The starting design is a 74-residue helical minibinder directed against intestinal fatty acid-binding protein from Euteleosteomorpha.

Target sequence: MAFNGTWKVERNENYDKFMEQMGINVMKRKLAEHDNLKVIIEQTGDKFHIKESSTFRNKDIDFTLGVQFDYALADGTEVSGAWEMDGDVLKGKFTRKDNSKVLTTTRALVGGELVQSYNYDGVDAKRIFKKA

Starting design: ESREELYFRFWQLADQIDVKYEDEFEEFVKKYFRENKGMDFNIDKVGELSEEDLEFLIKAFKIFVKYIEEKENQ

Predicted starting complex, target first:
């Protein structure tokens, strides 16, 4: 299970602009750039347990590939969607409950790093994690 | 109070700022820091503030929220 392990964010790409497009206020965006996010991923078959730890919150997430679930993003935005595998890439498609717009995200292993990519309303961003 | 606890408190307070006021808030904080601490506040460097300055930022934020509440109750 290639995603399994403890991953700590090392760098962000365009994350401020992505958050701005999501409607997150400037103060939250500046704090979130330095959130020290760590994720612990435990995959067994089609089931995932992910523990997210940051300066601002800790959250446990359980999901099964292809099964729709509800989730609250760090800023409180409520979304619903599912994760699926496309080859070696974990793809998530989530709809915001407040405006019905779609957030897409991926997780992929690139050169030993976990790369989480985001797209919302045409704005792309990445968070790159190293194994801790 | 640790740096992380201060950031957590500020994050919770920041939930109270409607995005339409963010430019106004930023200008307020810049003025507040300059007038009261002689310091140039840089929003892009908020993660680098000392604990003392982060507490000061929280104070500025509370003043601004009260101002907005009064403005919207007119």

All structures and outcomes described here are predicted rather than measured.

The binder sits against a target helix and its neighboring loops. On the binder's first helix, Trp11 lies against target Lys28, Leu31, Ala32 and Phe56, flanked by binder Tyr7, Phe8 and Phe10, while Asp15 forms a salt bridge with target Lys28. On its second helix, Glu22 pairs with target Arg29 and hydrogen-bonds to the backbone of target Val26. A binder loop carrying Ile43, Asp44 and Val46 meets target Lys30. Each mutant is made from, and compared with, the best design so far, called the incumbent.

## Mutant 1

Phe8Ile + Glu22Tyr ranks worse than the starting design. No reliable binding mode emerges, so the new contacts are unknown. The substitutions remove an aromatic ring from beside target Phe56 and the carboxylate that pairs with target Arg29, and either loss could be responsible.

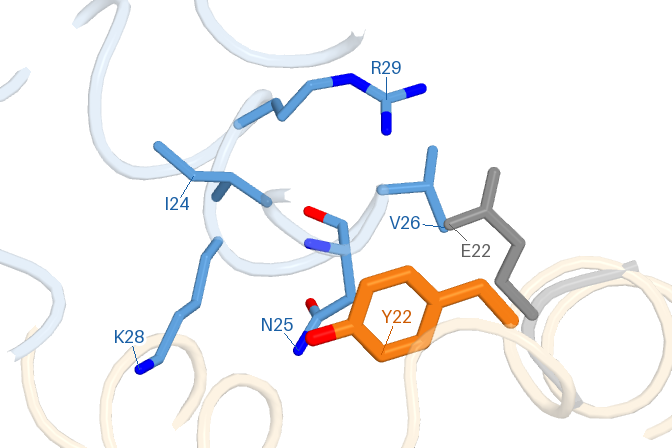
Glu22Tyr overlaid on the earlier pose near target Val26 and Arg29, with the old side chain in gray, the new one in orange and target residues in blue. Dashes in these pictures mark polar contacts in a single prediction; only those that persist from model to model count as bonds in the text.

## Mutant 2

Tyr7Phe + Glu22Arg is predicted to diminish binding, and the binder cannot be placed with confidence. Binder position 7, which rests on target Leu31 in the incumbent, loses only a hydroxyl. The charge reversal is the likelier cause, since it would put a positive side chain beside target Arg29.

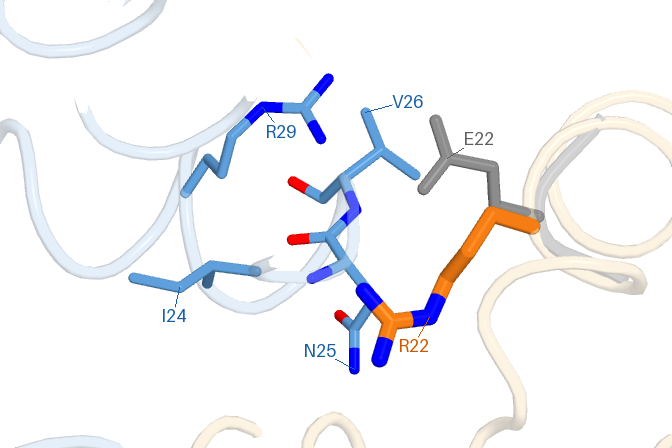
Glu22Arg superimposed on the earlier pose, beside target Asn25, Val26 and Arg29.

## Mutant 3

Predicted affinity falls with Trp11Ile + Glu22Phe. The modelled complex is too uncertain to interpret. Isoleucine probably cannot span the target surface from Lys28 to Phe56 as tryptophan does, and phenylalanine offers neither the charge nor the side-chain hydrogen bond of binder Glu22.

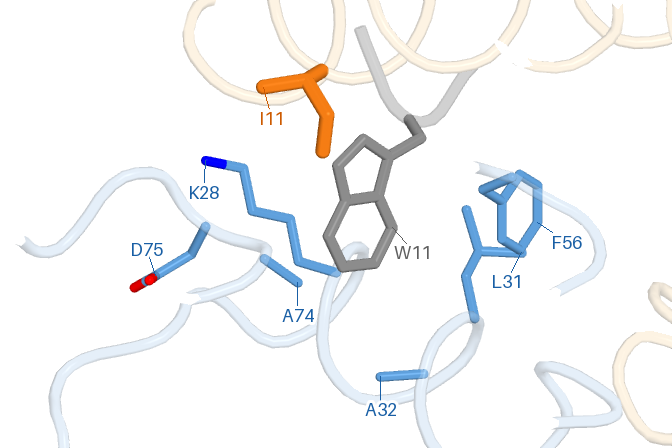
Trp11Ile among target Lys28, Leu31, Ala32 and Phe56.

## Mutant 4

Glu4Asn + Val46Glu is computed to be unfavorable, again without a dependable placement. In the incumbent, Glu4 touches target Thr55 and Val46 lies against target Lys30. A glutamate might in principle pair with that lysine, but the combined result shows no such benefit.

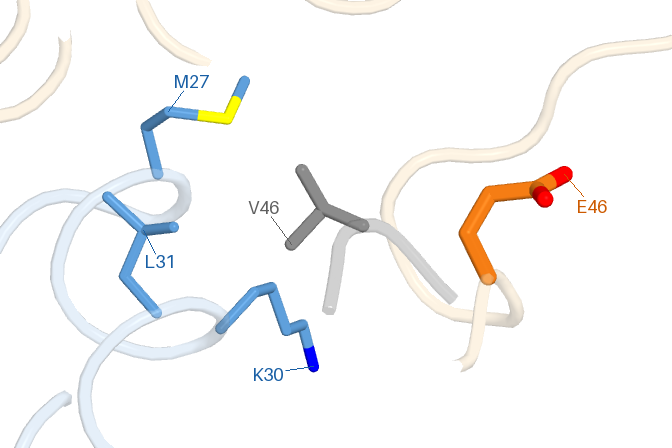
Val46Glu laid over the earlier pose, near target Met27, Lys30 and Leu31.

## Mutant 5

Glu22Met + Gly47Gln ranks worse, leaving the starting design as the incumbent. How this mutant sits is unresolved. Binder Gly47, in the loop, only grazes target His34, so the more evident loss is the polar pairing of Glu22, although the two effects cannot be separated.

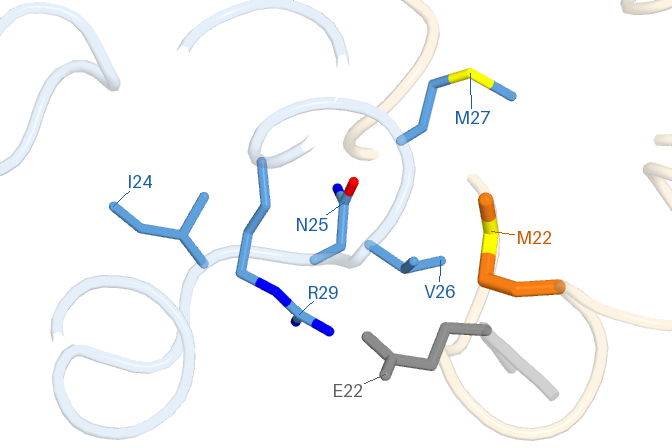
Glu22Met with target Asn25, Val26, Met27 and Arg29.

## Mutant 6

Phe10Leu + Gly47Tyr ranks far better and becomes the incumbent. Tyr47 lies against target Leu31 and His34 and hydrogen-bonds to the Leu31 backbone, engaging a surface that glycine leaves almost unused. Leu10 only brushes target Leu31, whereas phenylalanine covers both Met27 and Leu31.

Elsewhere, binder Tyr7, Ala14 and Glu26 gain contact with target Phe56, Met27 and Val26, respectively, while binder Phe25 leaves Met27 and Ile43 leaves target Lys30. The tyrosine is a plausible source of the gain, but the smaller leucine may also let the first helix settle differently.

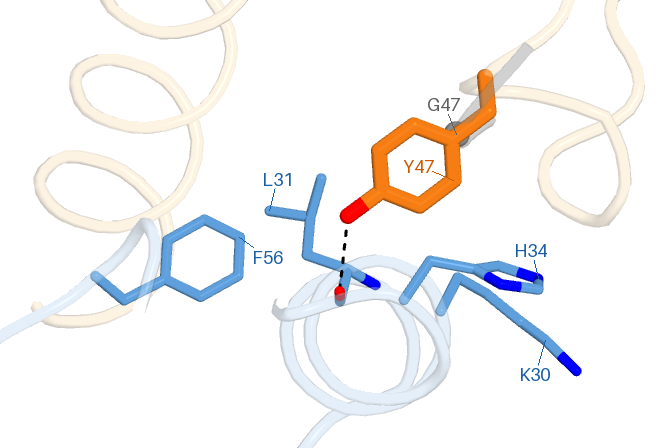
Gly47Tyr beside target Lys30, Leu31, His34 and Phe56.

## Mutant 7

Predicted affinity falls sharply with Trp11Leu + Phe61Arg. Leu11 retains contact with target Lys28, Leu31 and Phe56 but no longer reaches Ala32, and binder Phe8, Ala14 and Asp15 also lose packing. On the third helix, Arg61 still meets target Met27, but brings a charge to a nonpolar partner. Both a looser first helix and that mismatch may contribute.

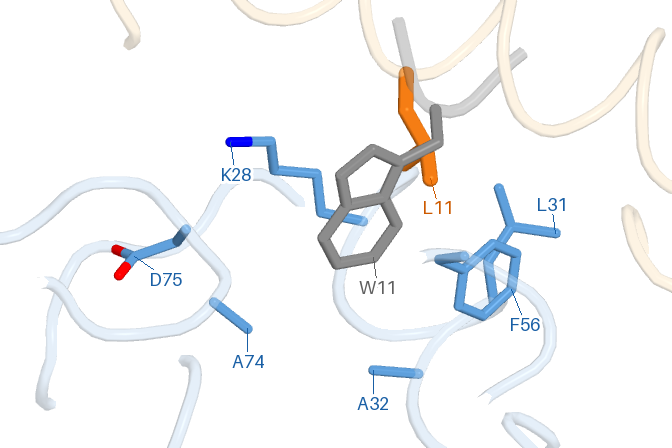
Trp11Leu facing target Lys28, Leu31, Ala32 and Phe56.

## Mutant 8

Phe8Arg + Phe61Met is predicted to boost binding, and both substitutions are carried forward. Arg8 exchanges packing against target Phe56 for a hydrogen bond to the backbone of target Thr55, a natural role for a long donor beside a loop. Met61 preserves a nonpolar contact with target Met27. Binder Glu4 and Leu10 gain contact with target Thr55 and Leu31, and binder Ile17 adds a backbone hydrogen bond to target Asn25, so the benefit may be distributed.

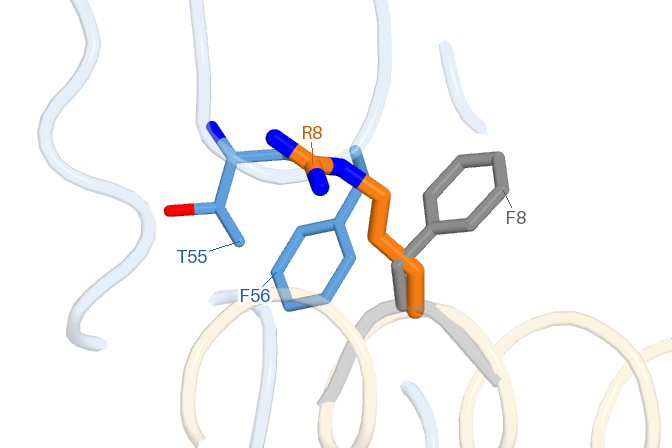
Phe8Arg next to target Thr55 and Phe56.

## Mutant 9

Asp15Glu + Glu22Leu ranks worse than the new incumbent. Glu15 preserves the salt bridge to target Lys28. Leu22 touches target Asn25 but gives up the Arg29 salt bridge and the Val26 hydrogen bond, and binder Ile17 and Val19 lose their hold on Asn25. The polar bonds of Glu22 appear to outweigh any repulsion from nearby target Glu20.

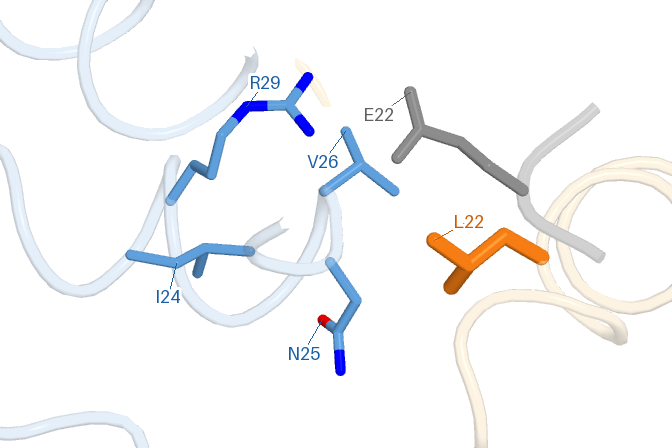
Glu22Leu near target Asn25, Val26 and Arg29.

## Mutant 10

Glu4His + Tyr47Val is computed to be unfavorable. His4 touches target Thr55 as glutamate does. Val47 still meets target His34 but loses the packing against Leu31 and the hydrogen bonds to both residues' backbones, while binder Tyr7 parts from target Phe56. Valine's short reach is the likelier explanation.

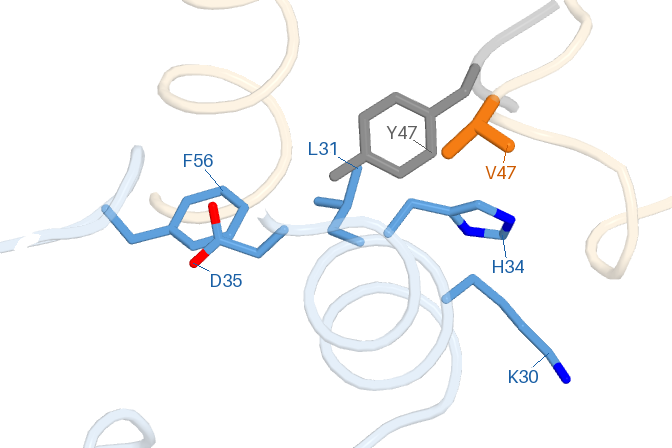
Tyr47Val beside target Leu31, His34 and Asp35.

## Mutant 11

Phe25Ile + Glu26Met leaves predicted affinity about the same, and the incumbent stays. On the second helix, Ile25 makes no lasting contact where phenylalanine meets target Val26 and Met27, while Met26 keeps the contact with Val26. Either the ring contributes little or other changes compensate, such as binder Ala14 reaching target Lys28.

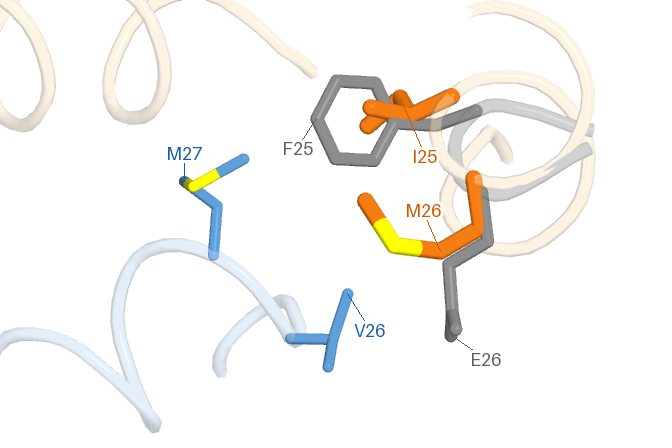
Phe25Ile + Glu26Met opposite target Val26 and Met27.

## Mutant 12

Arg8Leu + Glu26Asp ranks about level with the incumbent and is not kept. Leu8 trades the hydrogen bond to target Thr55 for nonpolar contact with Phe56, and the shorter Asp26 no longer holds target Val26. This suggests that binder position 8 can engage the target loop in either way.

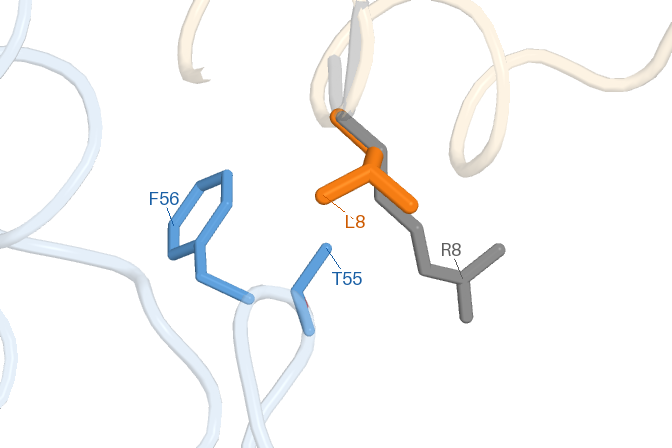
Arg8Leu alongside target Thr55 and Phe56.

## Mutant 13

Glu4Trp + Phe25Arg is computed to be roughly neutral, so the incumbent stands. Despite its size, Trp4 finds no target partner beyond Thr55, and Arg25 only skims target Val26 and Met27. Several contacts elsewhere lapse, including that of binder Leu10 with target Leu31. The contacts do not explain why these losses cost so little.

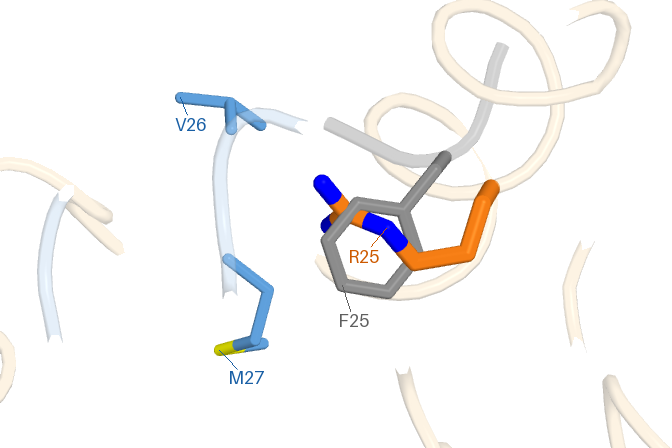
Phe25Arg near target Val26 and Met27.

## Mutant 14

Predicted binding is essentially unchanged by Ile43Trp + Tyr47Leu, which is not carried forward. Trp43 keeps target Val26 and Met27 but releases Lys30, while binder Val46 gains contact with Met27 and Lys30. Leu47 lacks tyrosine's hydrogen bonds yet, unlike valine, covers both target Leu31 and His34. That coverage may matter more than the hydrogen bonds, though Trp43 could be offsetting a loss.

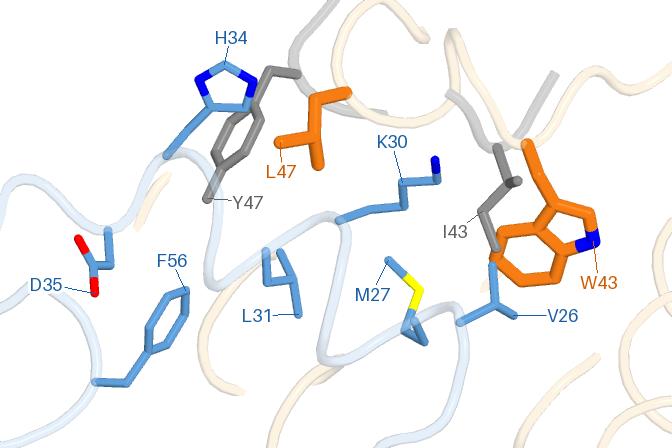
Ile43Trp + Tyr47Leu along target Val26, Met27, Lys30, Leu31 and His34.

## Mutant 15

Glu4Arg + Leu57Ala is predicted to diminish binding. Arg4 adds a hydrogen bond to target Thr55, but Ala57, on the third helix, loses leucine's contact with target Met27. Binder Tyr47 also loses its hydrogen bond to target His34. Truncating the leucine probably drives the decline, perhaps partly by loosening the binder's own helical packing.

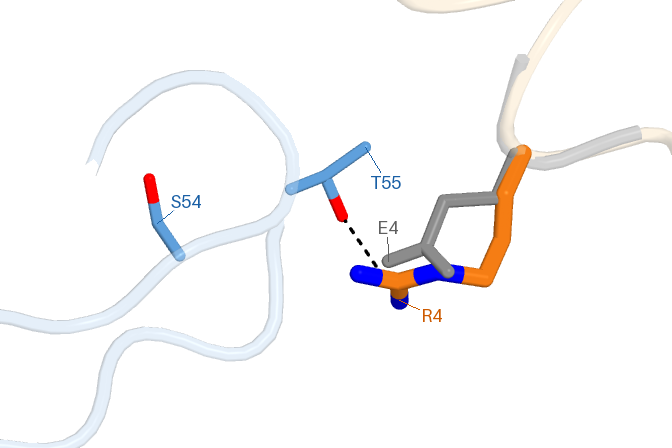
Glu4Arg beside target Ser54 and Thr55.

## Mutant 16

With Trp11Asp + Glu22Trp, predicted affinity falls. Asp11 forms a salt bridge with target Lys28 and touches Phe56, but no longer covers Leu31 or Ala32. Trp22 spreads over target Asn25, Val26 and Met27 without glutamate's polar bonds. The new contacts apparently fail to replace broad nonpolar coverage at one position and charge pairing at the other.

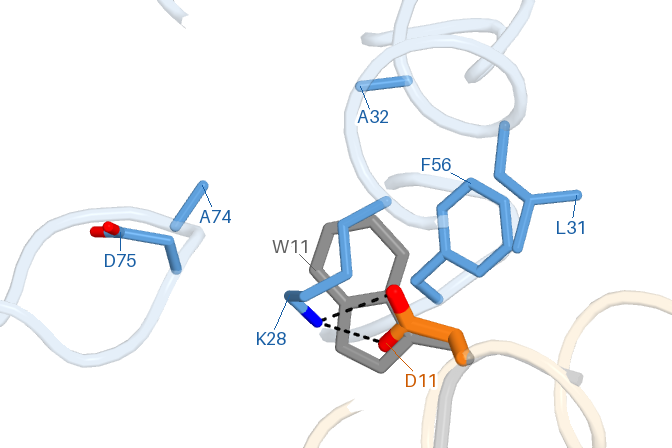
Trp11Asp amid target Lys28, Leu31, Ala32 and Phe56.

## The final design and what the target favors

The best design overall is mutant 8, which carries Phe8Arg + Phe10Leu + Gly47Tyr + Phe61Met. It ranks far better than the start, and its interface is predicted with confidence.

Final design: ESREELYRRLWQLADQIDVKYEDEFEEFVKKYFRENKGMDFNIDKVYELSEEDLEFLIKAMKIFVKYIEEKENQ

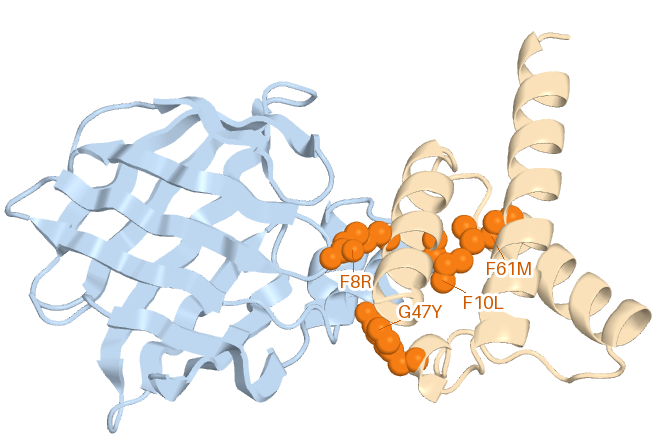
The whole final complex, with the target in pale blue, the binder in pale orange and the side chains that differ from the start as orange spheres.

Because every mutant combines two substitutions, preferences at single positions are inferences. The predictions favor broad nonpolar coverage around target Met27, Leu31 and Phe56. On the binder, this means tryptophan at position 11, a side chain at 47 large enough to reach both target Leu31 and His34, such as tyrosine or leucine, and nonpolar residues such as Leu57 and Met61 against target Met27.

Around this patch, the favored designs keep acidic binder residues opposite the target's basic ones: Asp15 with Lys28, Glu22 with Arg29 and Asp44 with Lys30. Support is strongest for Glu22, since every mutant replacing it ranks worse, whereas Asp44 is untested. Binder positions 8, 25 and 26 appear more tolerant, and no replacement at 4 shows a benefit. The predictions argue against shrinking Trp11 or Leu57, placing a short side chain at 47, introducing a positive charge at 61, or exchanging Glu22 for a nonpolar, aromatic or basic residue.